A binder for this site on the DUF192 domain-containing protein from Paraburkholderia has to cover exposed aliphatic and aromatic side chains, spread over a helix, strands and loops, while also accommodating the polar groups and positively charged arginines among them.

The target sequence is: MRARLVHRGEPTRIVVEVADKAIERMRGLLGRSRLDDDRALWLEPCNAVHTFGMRFPIDVVFIDRRGSVLSIHRNVARGRVLFCWRARAVLELCADAAQALRIEVGGKLVWRALT

The starting design is a helical minibinder of 94 residues: QTNNSELDEFLFSKEFQRFLYIIVDINYMNIKKAVESGEDDEEDIQEAAEMLLEYMEEYEEVFRQYRDEDPEKAEKIIEFFREKREELRELMEQ

The two are predicted to dock like this:
Amino acid sequence: MRARLVHRGEPTRIVVEVADKAIERMRGLLGRSRLDDDRALWLEPCNAVHTFGMRFPIDVVFIDRRGSVLSIHRNVARGRVLFCWRARAVLELCADAAQALRIEVGGKLVWRALT
Amino acid sequence: QTNNSELDEFLFSKEFQRFLYIIVDINYMNIKKAVESGEDDEEDIQEAAEMLLEYMEEYEEVFRQYRDEDPEKAEKIIEFFREKREELRELMEQ
């Protein structure tokens, strides 16, 4: 499902793909050669990610049940495993996008379905 | 349709199998630590446990569906999920 990423109550330029089914969360970004800087993957429910088989680095943002940013991992190389037990969603962005969007710990991230 | 889907091979890869075992164990250990210490918010603990149960149930169903691709790996990880779900349910009922 596609949605608009909302940061601190303001719509961003980012369109997220919402992976709300197990098979979509398992697939993640597998097989992609790139992720555009106006696209992201939102995994929910989710508190762990891997970058196995990834062809490019990504930014990873862990988000709690209220949409608050718990941690931000920038420029994550392939072959990594990340975990945040309090997270309930994960946002995956192209490398450096979290900084460009000024995403910070304690910030608010949600999505709004595109209809 | 083919049996050579990239997803099938990925599900049974060494890397993904190890990821699943590690993440389940880590989640369980963190939940157990939180329950035993009593220092964490009860709602956060309950949500983490419910998410881990759903995670294992969903993946067990996937591995049952794809069992024929690698029956030995599928049976091994399914049994692991079943054992951990029972352990987690018992932990949360204390």
């Amino acid at each position: 499902m596609r949605a608009r990423l909302v940061h601190r109550g303001e719509p961003t330029r980012i369109v997220v793909e919402v992976a709300d089914k197990a098979i979509e969360r398992m697939r993640g970004l597998l097989g992609r050669s790139r992720l555009d800087d106006d696209r992201a993957l939102w995994l929910e429910p989710c508190n762990a990610v891997h970058t196995f088989g990834m062809r490019f680095p990504i930014d990873v943002v862990f988000i709690d049940r209220r949409g608050s940013v718990l941690s931000i991992h920038r420029n994550v190389a392939r072959g990594r495993v990340l975990f945040c037990w309090r997270a309930r969603a994960v946002l995956e962005l192209c490398a450096d996008a979290a900084q460009a969007l000024r995403i910070e710990v304690g910030g608010k991230l949600v999505w709004r379905a595109l209809t | 349709q083919t049996n050579n889907s990239e997803l099938d091979e990925f599900l049974f890869s060494k890397e993904f199998q190890r990821f699943l075992y590690i993440i389940v164990d880590i989640n369980y250990m963190n939940i157990k630590k939180a329950v035993e210490s009593g220092e964490d918010d009860e709602e956060d603990i309950q949500e983490a446990a419910e998410m881990l149960l759903e995670y294992m149930e969903e993946y067990e169903e996937v591995f049952r569906q794809y069992r024929d691709e690698d029956p030995e790996k599928a049976e091994k990880i399914i049994e692991f999920f079943r054992e951990k779900r029972e352990e987690l349910r018992e932990l949360m009922e204390q």

Every complex described here is a computed model, so the binding outcomes are predictions rather than measurements. Each round makes replacements in the template, the best design so far, which at first is the starting design.

Round 1 makes F19V in binder helix 2 and E58D in helix 3, with essentially no predicted change. Valine gives up the phenylalanine's contacts with target A48 and V49, but keeps H50 and V81 and adds F52. The shorter acid still forms a salt bridge with target R25.

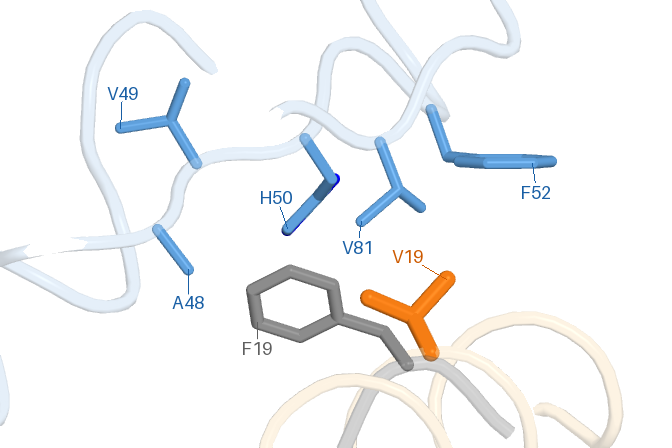
F19V among target A48, V49, H50, F52 and V81, with the old side chain gray, the new one orange and target residues blue. These views use one predicted model apiece and draw its polar contacts as dashes; some don't hold up in repeat predictions, and the text doesn't count them.

In round 2, F19N and N30I, both in helix 2, bring a large predicted loss. Asparagine touches target F52 and V81 but, unlike valine, loses H50, while isoleucine keeps target W85 and adds F83. A polar amide in a largely nonpolar patch is the likely cost, although N30I may contribute.

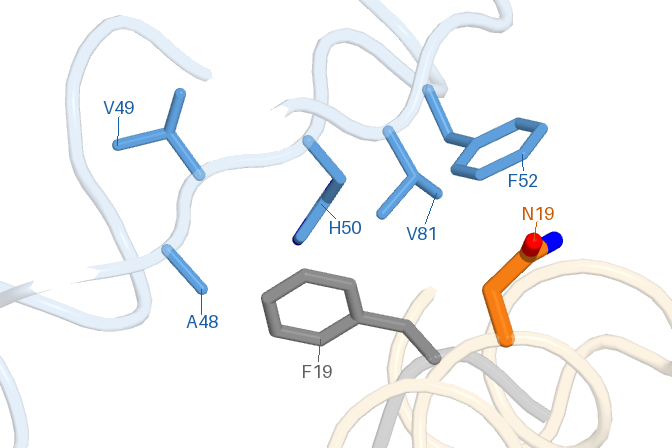
F19N beside target A48, V49, H50, F52 and V81.

Round 3 pairs N27H in helix 2 with D40S in the following loop, and the result is a predicted loss. Histidine preserves the hydrogen bond to target N47 and the contact with F83, whereas serine lacks the aspartate's contact with target W85. Either that missing contact or the bulkier ring could be responsible.

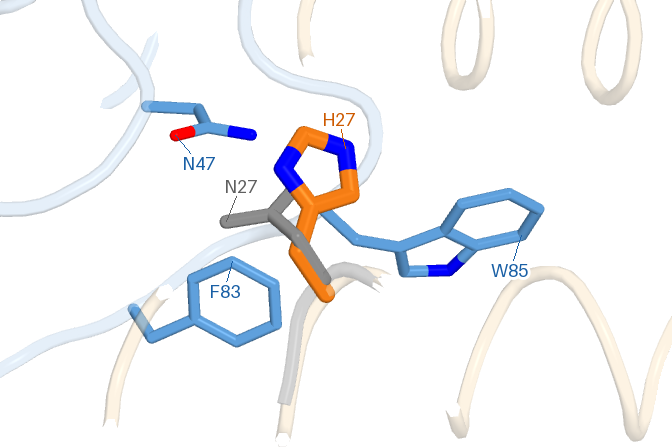
N27H with target N47, F83 and W85.

E47D and V62I, both in helix 3, leave the prediction about level in round 4. Aspartate keeps the salt bridge to target R88 but no longer reaches R65. Isoleucine extends the valine's contact with target M26 to A22 and I23. Neither replacement is carried forward.

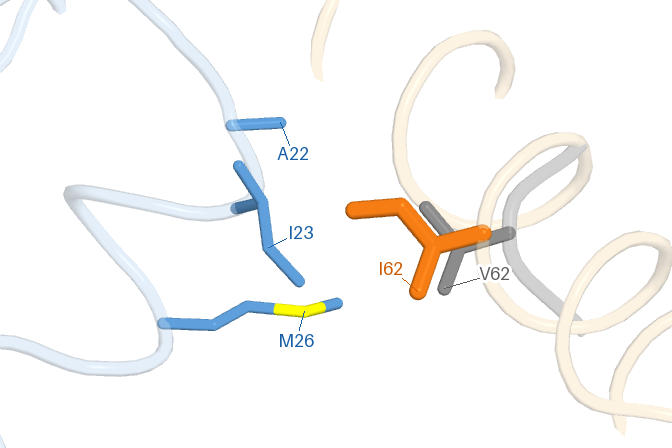
V62I against target A22, I23 and M26.

Round 5 tries I26V and N27M in helix 2 and gives a large predicted loss. Both positions still touch target F83, but the hydrogen bond to target N47 disappears, as do the contacts of binder F19 with target A48 and binder M51 with target P45. Losing the polar partner may explain why this pair fares worse than the one containing N27H, though the smaller valine could also matter.

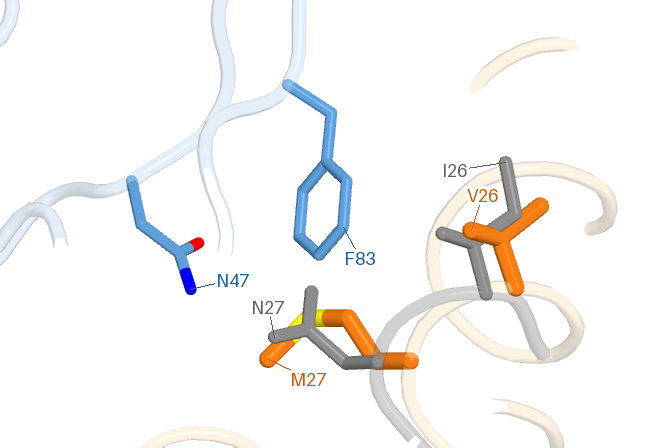
N27M and I26V near target N47 and F83.

Predicted binding holds steady in round 6, with E6L and F10L in helix 1. The glutamate only grazes target L30 and G31, whereas its replacement rests against L30. At binder position 10, leucine retains the ring's contacts with target L30 and H50.

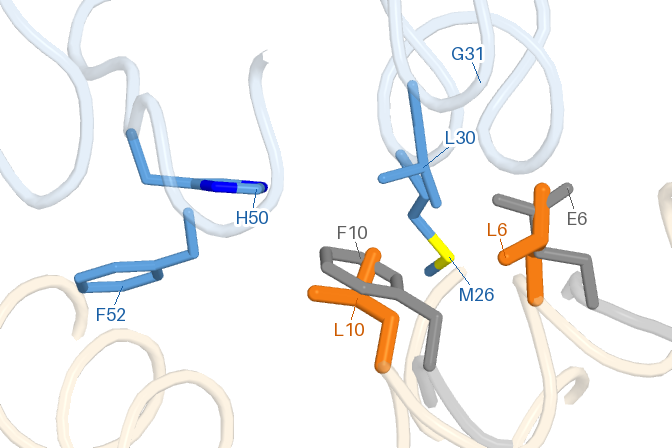
F10L and E6L with target M26, L30, G31, H50 and F52.

Round 7 combines E6L with V62I for a predicted gain, and both enter the template. Binder L6 again meets target L30, while position 62 shifts from target M26 to A22 and I23. More nonpolar coverage around the target helix is a plausible reason. Each replacement has already appeared in a neutral pair, so neither earns the credit alone.

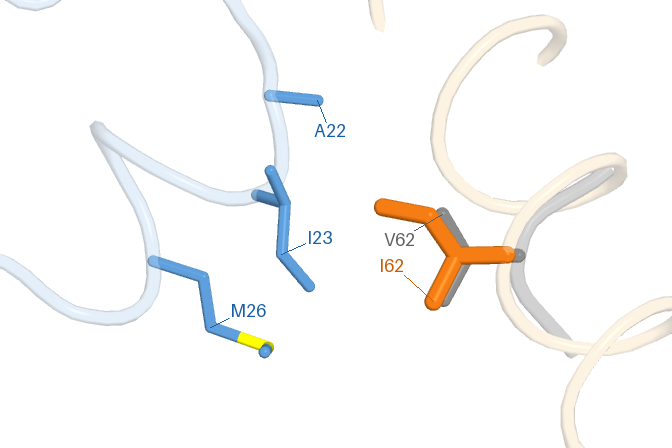
V62I beside target A22, I23 and M26.

Round 8 introduces F10L and, in helix 2, E15P, with no appreciable predicted effect. In this template binder F10 touches target M26, L30, H50 and F52, and leucine keeps only L30 and H50. Proline lies against target F52, as the glutamate does.

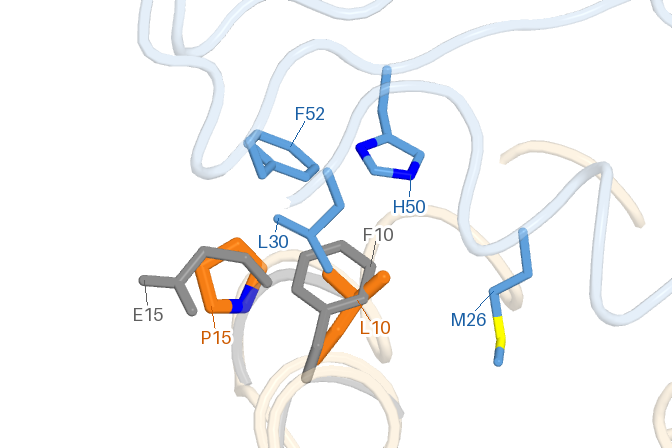
F10L and E15P among target M26, L30, H50 and F52.

With E15V and the helix 3 replacement D44E, round 9 also leaves the prediction about where it stands. Valine maintains the contact with target F52. The longer acid keeps a salt bridge to target R86 and trades the one to R65 for a backbone hydrogen bond with R88, perhaps an even exchange.

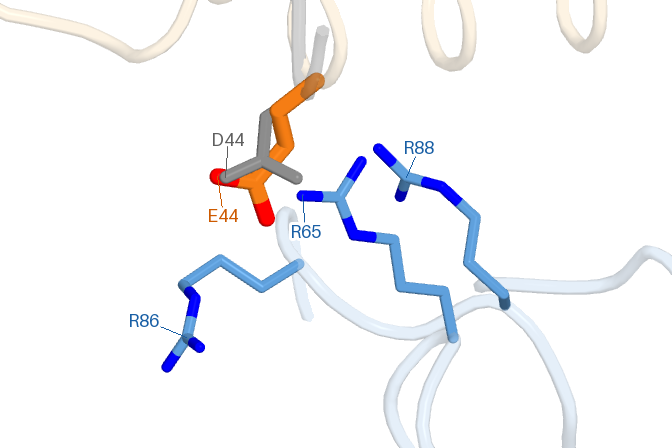
D44E near target R65, R86 and R88.

A predicted loss follows from none of the acid replacements so far. Round 10 makes L6I and L11Y in helix 1, and here the outcome is a predicted loss. Isoleucine fails to hold the leucine's contact with target L30. Tyrosine still meets target M26, but binder L7 loses target I23. Altered branching at position 6 or added bulk at 11 may disturb how this helix sits.

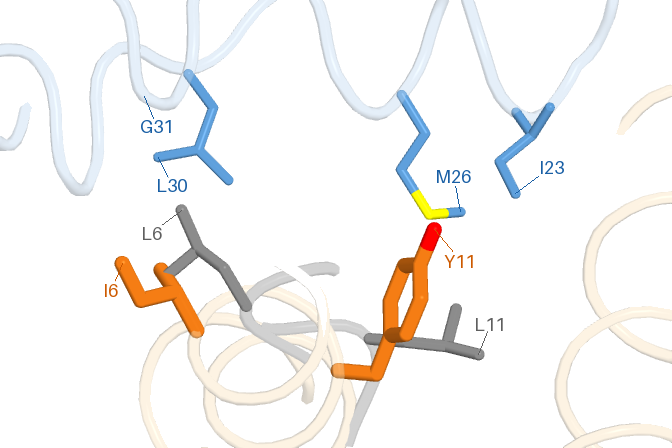
L11Y and L6I with target I23, M26, L30 and G31.

Round 11 puts L11W in helix 1 and A48E in helix 3, producing a predicted loss. Tryptophan adds target I23 to the existing M26 contact. Glutamate keeps target W85, touches R86 and pairs with R88, while binder E43 loses its salt bridge to target R65. The added contacts do not explain the result, though crowding by either larger side chain might.

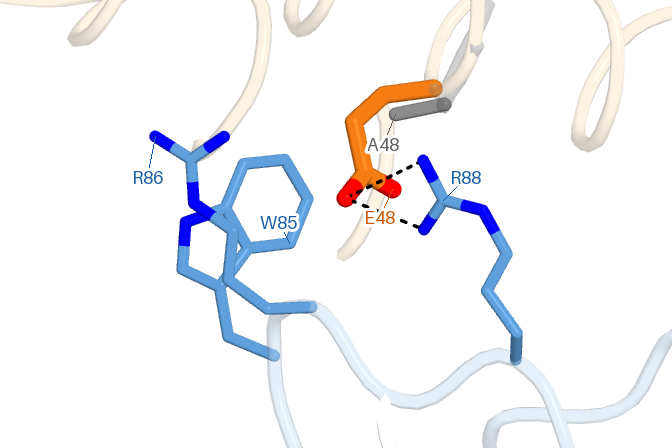
Binder A48E beside target W85, R86 and R88.

In round 12, E15P and I31T in helix 2 yield a predicted gain, and the template takes both. Proline keeps the contact with target F52, and threonine turns a nonpolar contact with target W85 into a hydrogen bond. Binder A34 also comes against that tryptophan. Since E15P belongs to a neutral pair in round 8, the new arrangement at W85 is an attractive explanation, but I31T is never tested alone.

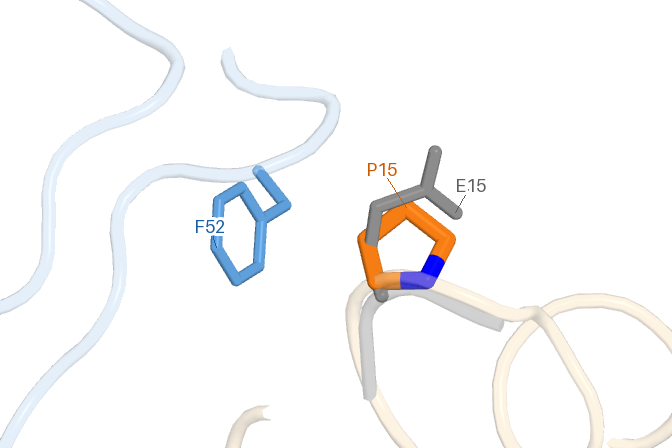
E15P against target F52.

Binder I23V in helix 2 and D44E make little predicted difference in round 13. Valine holds target A48 but lets go of F83. Glutamate moves the salt bridge from target R65 to R86 and preserves the backbone hydrogen bond with R88, suggesting that these arginines can stand in for one another.

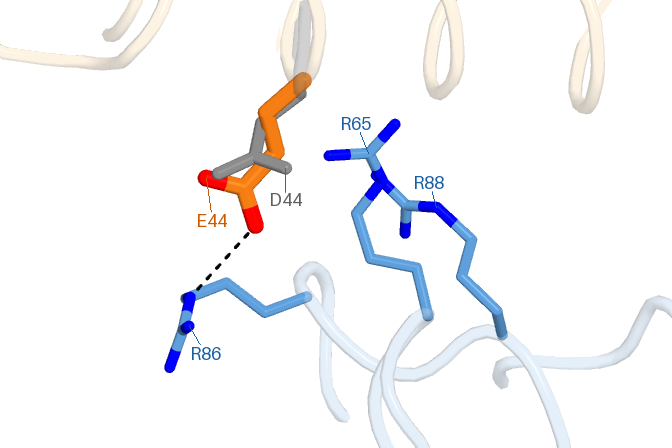
D44E with target R65, R86 and R88.

Round 14 applies D44E and E47D together, and predicted binding is much the same. Position 44 now forms salt bridges with target R65 and R88, while position 47 releases R65 and keeps R88. Both arginines therefore still have acidic partners.

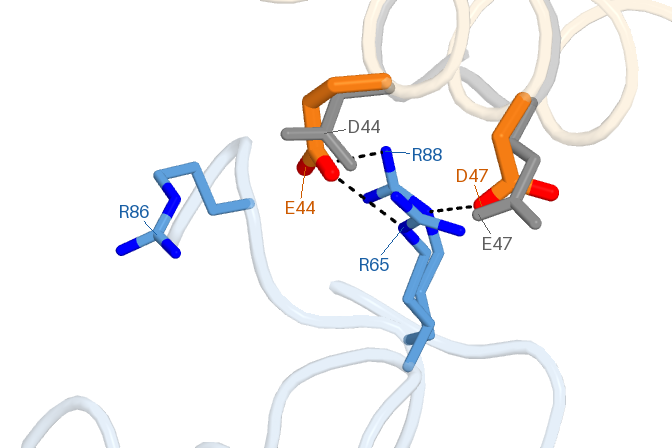
D44E and E47D among target R65, R86 and R88.

N3M, in the binder's N-terminal loop, joins E47D in round 15 for a neutral prediction. The asparagine has no stable contact with the target, and methionine only brushes target R27 and L30. Aspartate retains the salt bridge to target R88 and touches R65 without pairing with it.

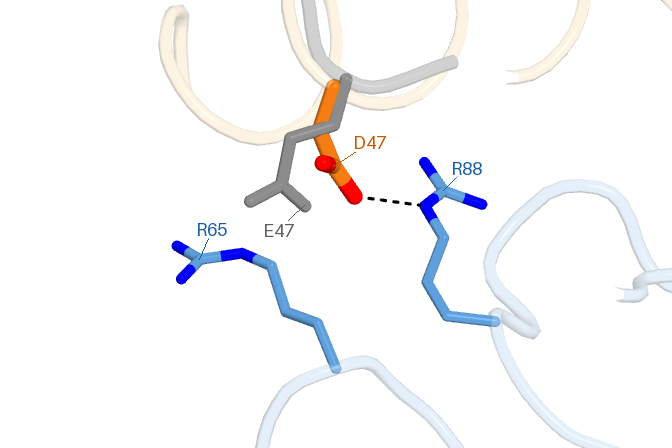
E47D near target R65 and R88.

Round 16 tests Q17I in helix 2 with E47D and shows neither a predicted gain nor a loss. Neither glutamine nor isoleucine engages the target consistently. The shortened acid again keeps its salt bridge to target R88 and drops the one to R65.

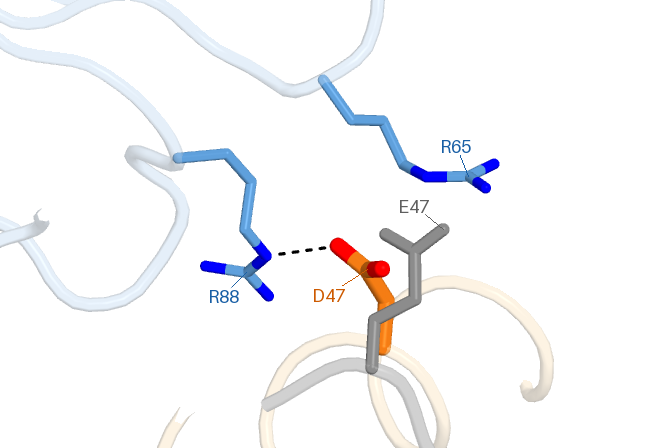
E47D beside target R65 and R88.

L7I in helix 1 and A48Y in helix 3 lead to a predicted loss in round 17. Isoleucine keeps target I23 but loses M26. Tyrosine reaches target R86 as well as W85, yet binder T31 loses its hydrogen bond to W85, and binder D41 and E43 lose their salt bridges to target R65. As in round 11, bulk at binder position 48 may disrupt its surroundings, though L7I could share the blame.

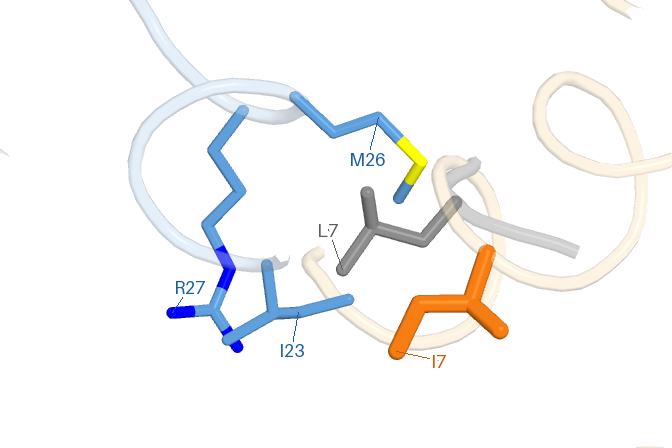
L7I with target I23, M26 and R27.

Round 18 makes F16M in helix 2 and D44I, and the prediction scarcely moves. Methionine covers target M26 and H50, as phenylalanine does. Isoleucine gives up the polar bonds to target R65 and R88 and leans on W85 instead, so the neighboring binder acids may be enough for those arginines.

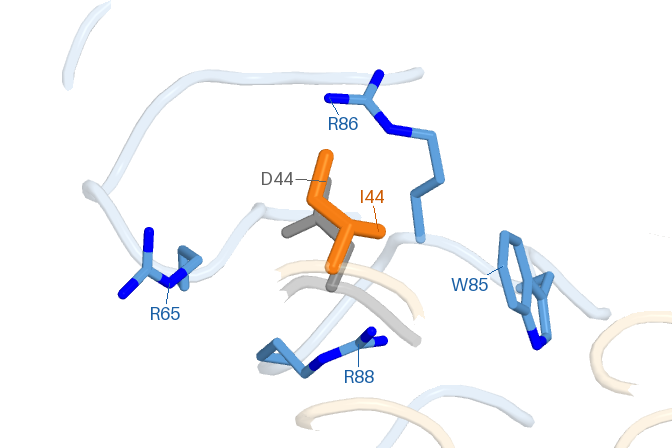
D44I among target R65, W85, R86 and R88.

The best design overall is the template from round 12, carrying E6L, E15P, I31T and V62I. It shows a predicted gain over the start, and its interface is modeled with confidence.

Its sequence is: QTNNSLLDEFLFSKPFQRFLYIIVDINYMNTKKAVESGEDDEEDIQEAAEMLLEYMEEYEEIFRQYRDEDPEKAEKIIEFFREKREELRELMEQ

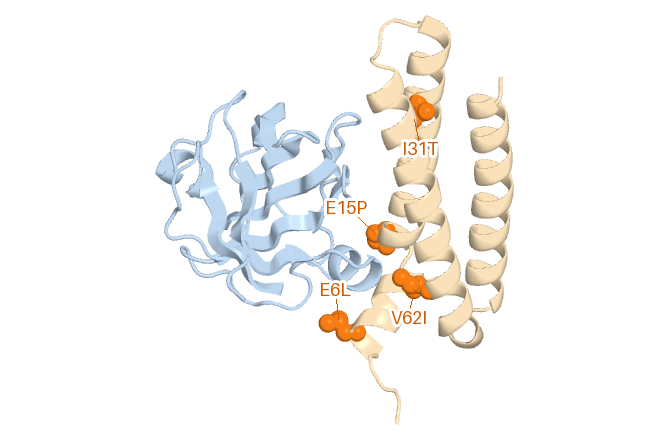
The whole final complex, with the target pale blue, the binder pale orange and side chains that differ from the start shown as orange spheres.

The predictions favor nonpolar coverage of the target's A22, I23, M26 and L30, supplied by binder leucines at 6, 7 and 11, isoleucine at 62, and F10, F16 and Y59. Leucine at 10 and methionine at 16 are tolerated. Over the target strands, binder positions 19, 23 and 26 are best kept hydrophobic, with valine acceptable at 19 or 23.

Within that surface, the models favor small polar partners: binder N27 for target N47, and binder T31 for target W85, with alanine retained at binder position 48. Acids around binder positions 41 to 47 complement target R65 and R88, and binder E58 pairs with target R25, but changing the length of the acids at 44, 47 or 58 brings no predicted benefit.

The replacements to avoid are a polar amide at binder position 19, histidine or methionine at 27, large aromatics at 11, larger side chains at 48, and isoleucine at 6 or 7. Each of these warnings is inferred from paired replacements, with the largest predicted losses in the pairs containing F19N and N27M.